# Mutating a minibinder against a bacterial Smr domain-containing protein

Target, a bacterial Smr domain-containing protein: MDDAPVEVPITDALDLHPFRPDEIRDVALEYLTVARERGFRQVRLIHGRGIGMQRANIQSMLRGLDFVHDFWDDAALGATVVVFRTQDSGLRTQ

Starting binder, 64 residues: SPEEEEKEFKKILAELEFYVEYYEAELEKAGSGAEAEKIKRKLILYKIQYYQVYQEYKKFLREN

The predicted pose of the binder on its target:
Amino acid sequence: MDDAPVEVPITDALDLHPFRPDEIRDVALEYLTVARERGFRQVRLIHGRGIGMQRANIQSMLRGLDFVHDFWDDAALGATVVVFRTQDSGLRTQ
Amino acid sequence: SPEEEEKEFKKILAELEFYVEYYEAELEKAGSGAEAEKIKRKLILYKIQYYQVYQEYKKFLREN
Repeated sequence: MDDAPVEVPITDALDLHPFRPDEIRDVALEYLTVARERGFRQVRLIHGRGIGMQRANIQSMLRGLDFVHDFWDDAALGATVVVFRTQDSGLRTQ
Repeated sequence: SPEEEEKEFKKILAELEFYVEYYEAELEKAGSGAEAEKIKRKLILYKIQYYQVYQEYKKFLREN
């Protein structure tokens, strides 16, 4: 079956709660990749309040991503805010 | 109307569920490697979309 994706927009926040712990890293990575491609400059990953293994796992992943400019805790919302680097694209190739 | 909106939610969720099931099967057949990773990324995207629509549907049901 060829790619015939449903045209459903993604939003600027992803709640990670429904995903299994063993898939969270892959899910977050794909979400961030797609969100950046679709023009979001900032998103939130909602993982829950406090110091948890999910928060630590997510932030460890974020440190390894070249397209992430910065991230920080929003502890009141149990989320990590992620800011993307501005895209270096071939549109500026002269 | 609420009835038409609920039908649209159900249609979108059914389509996303179909793609999740399809790519779960394709991933199992592919096993590992570059092709499997490509399939896995598609599967993950459909799961993300499914959950986001499902949360909007649940909110719709609470409000209507």

The site combined the target's N-terminal loop, a hydrophobic patch around target L14, V27 and Y31, and an acidic helix face bearing target E23, D26 and E30. Binder helix 1 lay along the loop, while helix 2 spanned all three regions.

All structures and binding effects here came from computational prediction rather than laboratory testing. Each mutant was built on the incumbent, the best design so far. Target residues are labelled as such; all others are the binder's.

## Y19H+Y46R+Q49N+E56K

This mutant was predicted to engage the target less strongly than the starting design. H19 and N49 lacked their predecessors' hydrogen bonds to the backbone of target A4 and V8, respectively, so shorter reach may have mattered. R46 still lay against target P5, and K56 only grazed the target.

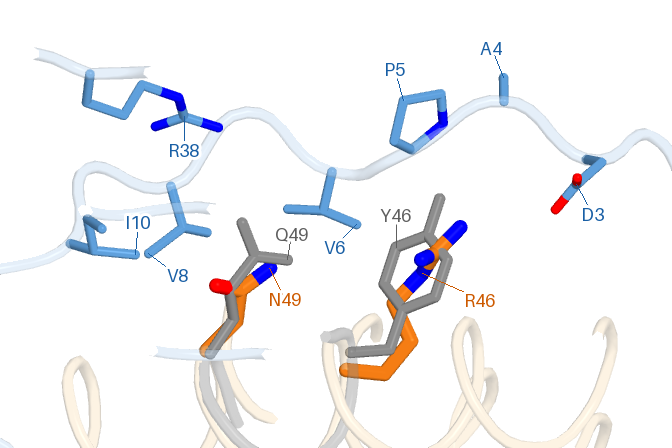
Q49N and Y46R near target P5, V8 and R38, with old side chains gray, new ones orange and target residues blue. The close-ups each come from a single predicted structure, whose polar contacts are dashed; the text follows the consensus of the predictions, so the two can differ.

## Y22L+K40E+K42N+Y46F

These mutations reduced predicted affinity. The lysines' salt bridges to target D26 and D3 disappeared, and E40 put a negative charge beside target D26, a likely repulsion. Packing of Y22 on target M1 and Y46 on target P5 also went.

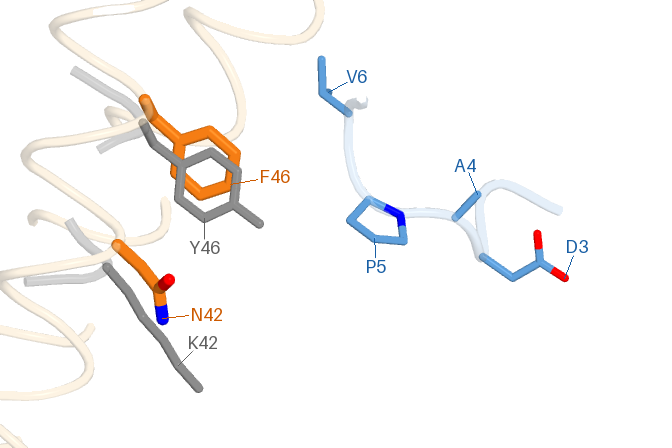
Y46F and K42N beside target D3 through V6.

## L16R+R41P

Calculations indicated that L16R+R41P disfavored complex formation. R16 traded packing against target V6 for a hydrogen bond to its backbone, but P41 scarcely reached target E30, and K40 lost its salt bridge to target D26. Proline may have distorted helix 2.

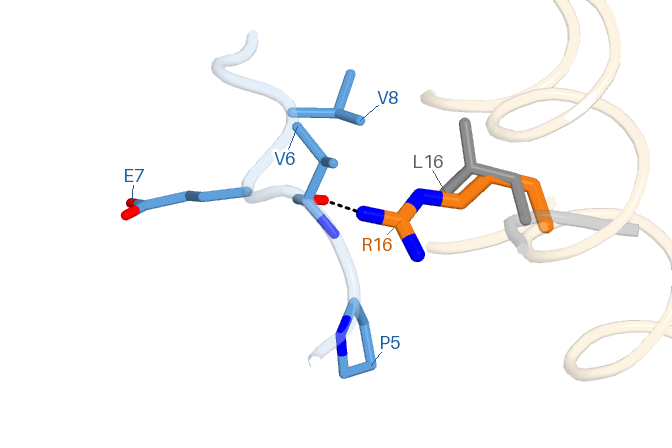
L16R beside target P5 through V8.

## R41Y+K42L

Modelled engagement by this mutant waned sharply. Y41 still rested on target E30, whereas L42 gave up the salt bridge to target D3. Removing two positive charges facing acidic residues plausibly caused the drop.

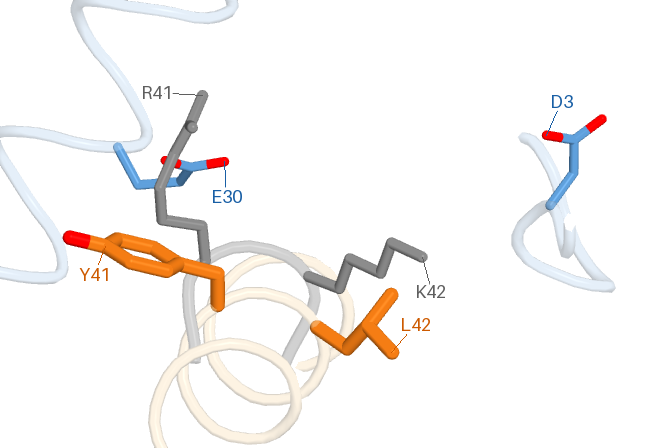
R41Y and K42L with target D3 and E30.

## E15N+A34E

One would expect this mutant to bind more tightly than the incumbent, and both mutations were carried forward. E15 had merely brushed target V6; N15 hydrogen-bonded to the backbone of target A4 and V6 and packed against target P5 and V6. An amide can donate hydrogen bonds where a carboxylate cannot. Position 34 made no lasting contact before or after, but neither mutation was tested alone.

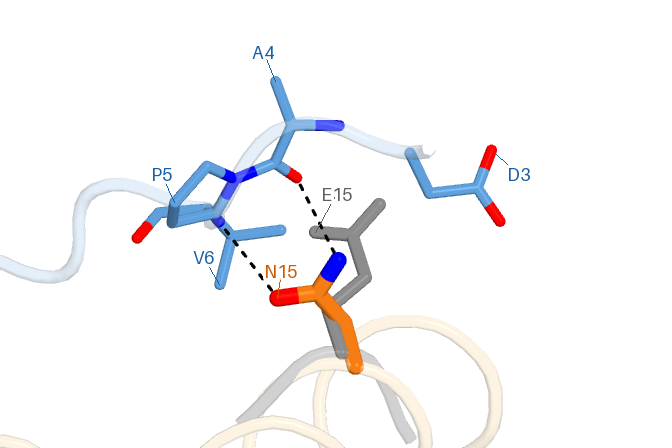
E15N beside target D3 through V6.

## Y19A+I44L+L45K+Y46V

In predicted binding, the incumbent held a large advantage over this mutant. A19 and V46 lost the tyrosines' contacts with the target loop, and N15 lost its backbone hydrogen bonds. L44 and K45 preserved packing on the target helix, suggesting that the trouble lay at the loop.

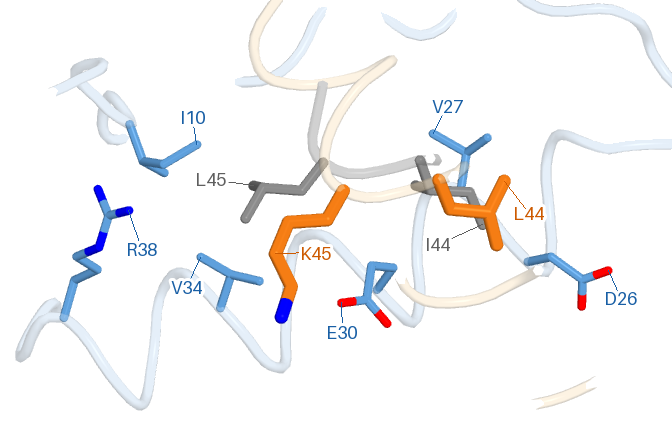
I44L and L45K with target D26, V27, E30 and V34.

## Y19Q+L45R+Y51L+V53Y

This mutant was computed to engage the target more strongly than the incumbent, and replaced it. R45 retained packing on target V34 and added a salt bridge to target E30, a good match for arginine's long, charge-tipped chain. Q19 stayed against target P5 but lost tyrosine's backbone bond to target D3. L51 still met target P18 and F19, and Y53 target V8. The new bridge may have helped, though its effect was not isolated.

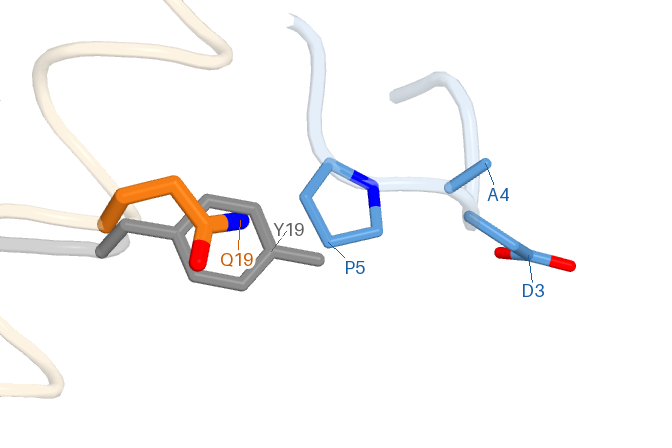
Y19Q beside target D3, A4 and P5.

## Q19M+R41Y+Q49L+Q52I

These mutations greatly reduced predicted affinity. The binder could not be placed reliably, leaving its new contacts unknown. Q49 had hydrogen-bonded to target E7 and V8, and Q52 to target T11 and A13, bonds that leucine and isoleucine side chains cannot make.

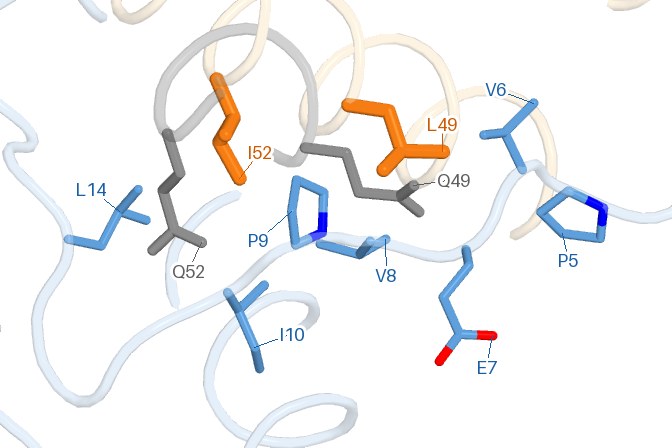
Q52I and Q49L with target E7, V8, I10 and L14.

## I12T+N15Q

Calculations indicated that this pair was roughly neutral toward complex formation, and the incumbent stayed. Position 12 remained at the fringe. Q15 kept packing on target V6 but lost asparagine's backbone hydrogen bonds; the contacts do not explain why this cost so little.

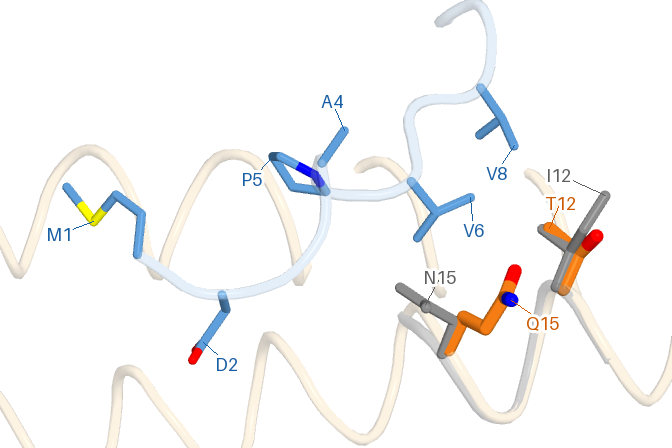
N15Q and I12T near target D2, A4, V6 and V8.

## Q19H+Q49E

Predicted engagement fell steeply for this mutant. H19 gained a backbone hydrogen bond to target D3, and E49 a salt bridge to target R38, but the Q49 bonds to target E7 and V8 vanished. Glutamate lacks glutamine's hydrogen-bond donor, and the new pairings apparently did not compensate.

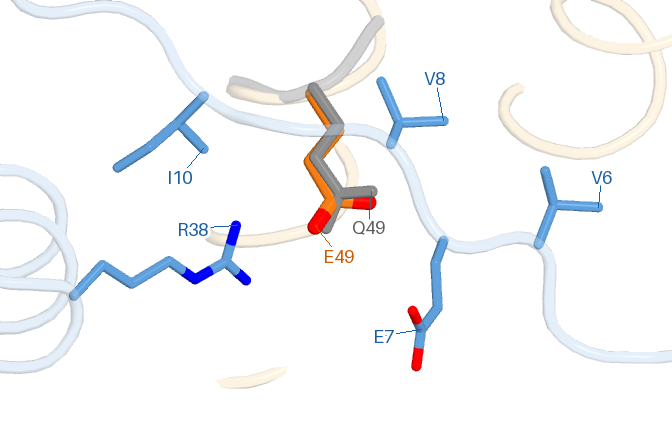
Q49E with target E7, V8 and R38.

## N15Q+F18Y+R45E+Y53H

This mutant would be expected to bind far more weakly than the incumbent. E45 replaced the salt bridge to target E30 with a probable repulsion. Q15 again lost the backbone bonds, Y18 left target M1, and H53 stayed on target V8. Since N15Q had been tolerated alongside I12T, the charge reversal was a likelier, though unproven, cause.

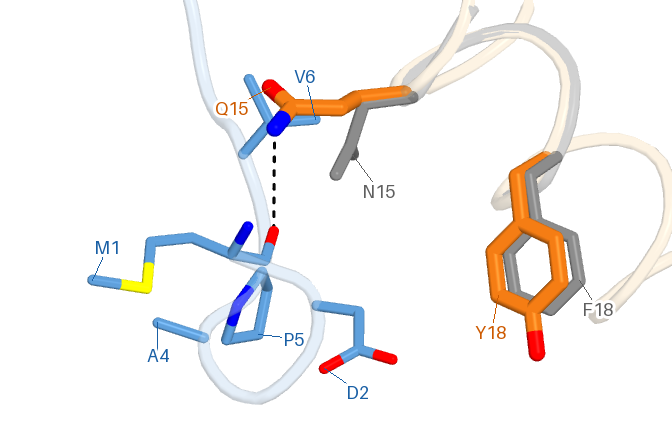
N15Q and F18Y near target M1, A4 and V6.

## Y50H+E56K

Against the incumbent, the advantage in predicted binding went to this mutant, and both mutations were kept. Neither position touched the target consistently before or after, so contacts offered no explanation. A more positive binder might suit this acidic site at longer range.

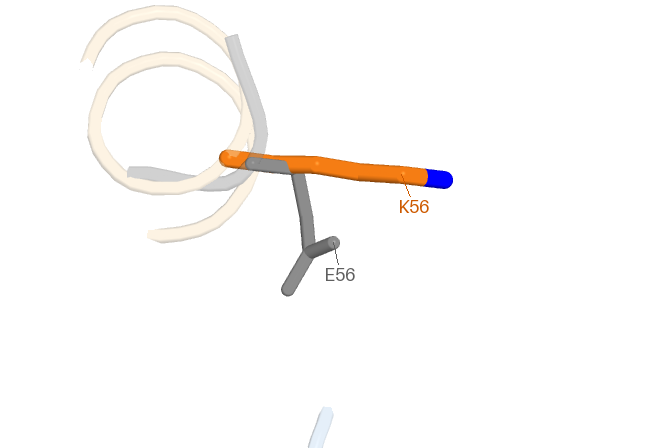
E56K, with no target residue close enough to draw.

## N15H+Y53H

This mutant engaged the target less strongly than the incumbent in the model. H15 lost asparagine's hold on target A4 and V6, and H53 only skimmed target V8, where tyrosine had packed. A new salt bridge from R45 to target E37 apparently could not offset the looser loop contacts.

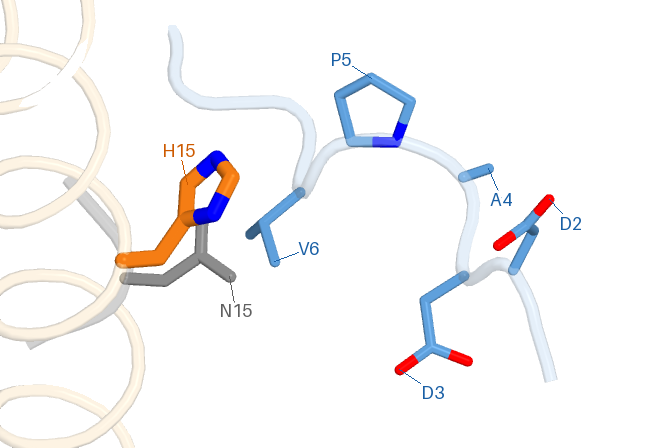
N15H beside target D2 through V6.

## N15E+L51F

These mutations lowered computed affinity. Restoring E15 removed the backbone hydrogen bonds to target A4 and V6. F51 kept target P18 but exchanged target F19 for target D15 and H17, suggesting that a ring sat differently from leucine.

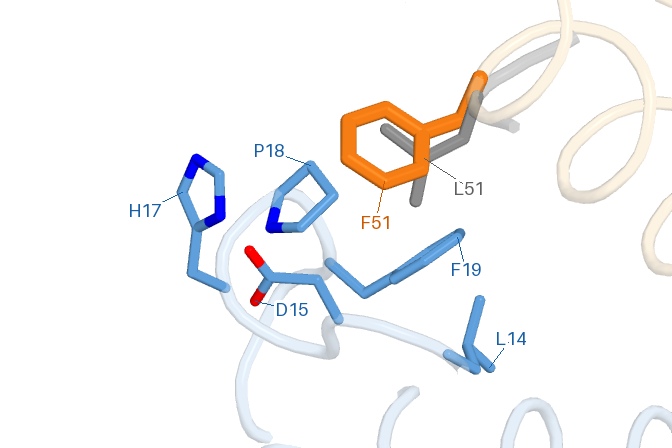
L51F with target D15, H17, P18 and F19.

## N15Q+L51Y

The calculations had this pair disfavoring complex formation. Q15 lacked the backbone bonds, while Y51 gained a hydrogen bond to target D15. Both position 51 and K47 lost contact with target F19. Tyrosine had reached that residue in the starting design, so its fit seemed to depend on context.

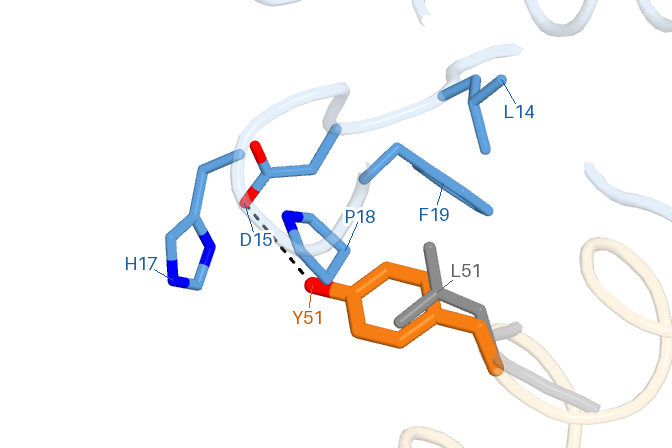
L51Y with target D15, P18 and F19.

## Y46M+L51F

Modelled engagement weakened for this mutant. M46 could not reproduce the tyrosine's hydrogen bond to target E7, and F51 again contacted target D15 in place of target F19. Either change could have contributed.

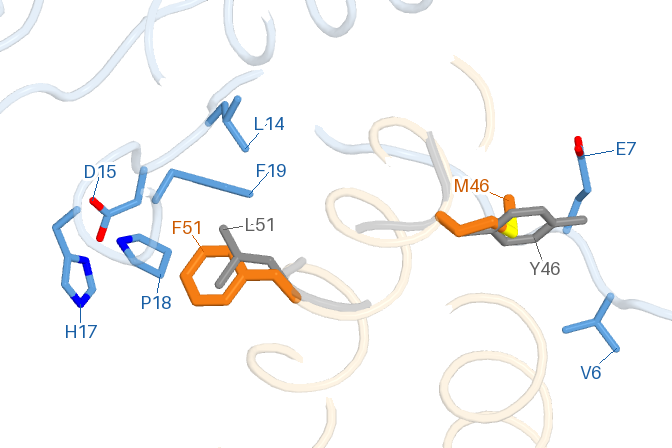
L51F and Y46M with target E7, D15, P18 and F19.

## L16V+R41K+R45F+Q52F

One would expect much weaker binding from this mutant. The pose shifted: F45 abandoned target E30 for target P5 and V8, while V16 and K41 made no stable contact. F52 packed broadly, reaching target L14 and Y31, but forfeited the hydrogen bonds to target T11 and A13. Added hydrophobic contact seemed a poor substitute for the polar pairings.

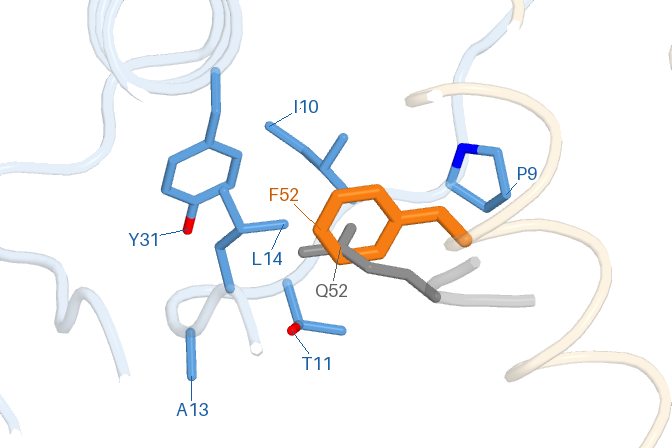
Q52F among target T11, A13, L14 and Y31.

## R45K+Q49W

The comparison of predicted binding heavily favored the incumbent over this mutant. K45 preserved the salt bridge to target E30, but W49 made only glancing contacts, losing the bonds to target E7 and V8. N15 also lost its backbone bonds, so the bulky indole may have displaced the target loop.

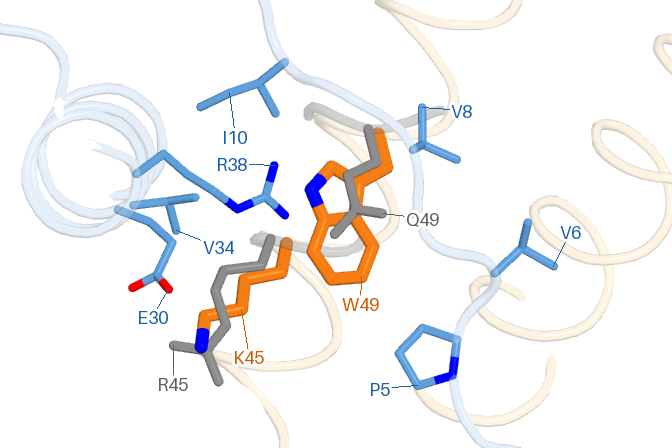
Q49W and R45K with target V8, E30, V34 and R38.

## I12L+L16F+R45P+L51F

This mutant was predicted to engage the target far less strongly than the incumbent. No trustworthy bound arrangement emerged. Proline removed the arginine that had paired with target E30 and may have disrupted helix 2, but the mutations' effects could not be separated.

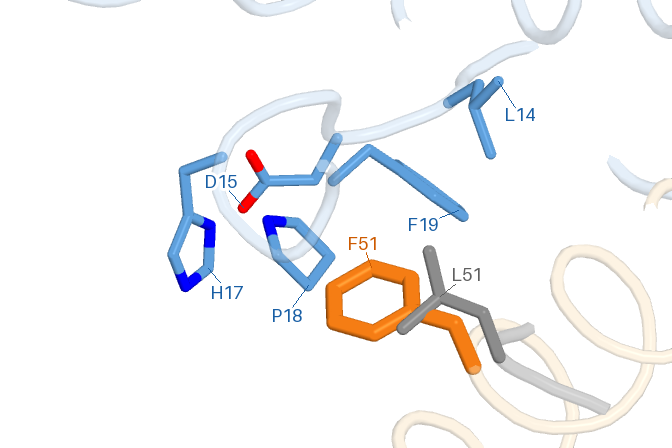
L51F with target L14, D15, P18 and F19.

## E15N+Y19Q+A34E+L45R+Y50H+Y51L+V53Y+E56K

The best design was the incumbent established by Y50H+E56K. It was predicted to bind far better than the start, with a confidently modelled interface.

Final sequence: SPEEEEKEFKKILANLEFQVEYYEAELEKAGSGEEAEKIKRKLIRYKIQHLQYYQKYKKFLREN

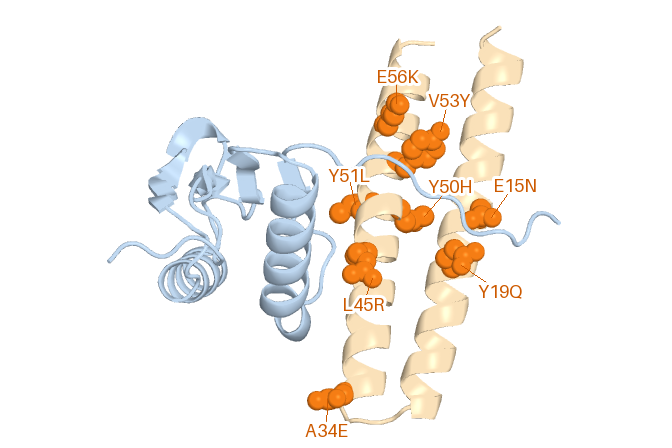
The final complex, with the target pale blue, the binder pale orange and side chains that differ from the start as orange spheres.

## What the target favored

Along the target's N-terminal stretch, the predictions favored amides able to bond to backbone: N15 to target A4 and V6, Q49 to target V8, and Q52 to target T11 and A13. Every mutant replacing Q49 or Q52 fared worse, although always alongside other mutations; position 15 tolerated glutamine once. L16, Q19 and Y53 supplied packing along this loop, and Y46 a hydrogen bond to target E7.

At the center, the favored design used aliphatic side chains: I44 against target V27, I48 against target L14, V27 and Y31, and L51 against target P18 and F19. Positive residues met the acidic helix, with K40 at target D26, K47 at target E23, and R41 and R45 at target E30.

The predictions disfavored combinations that put acids at 40, 45 or 49, proline in helix 2, hydrophobic residues at 49 or 52, or aromatic rings in place of L51.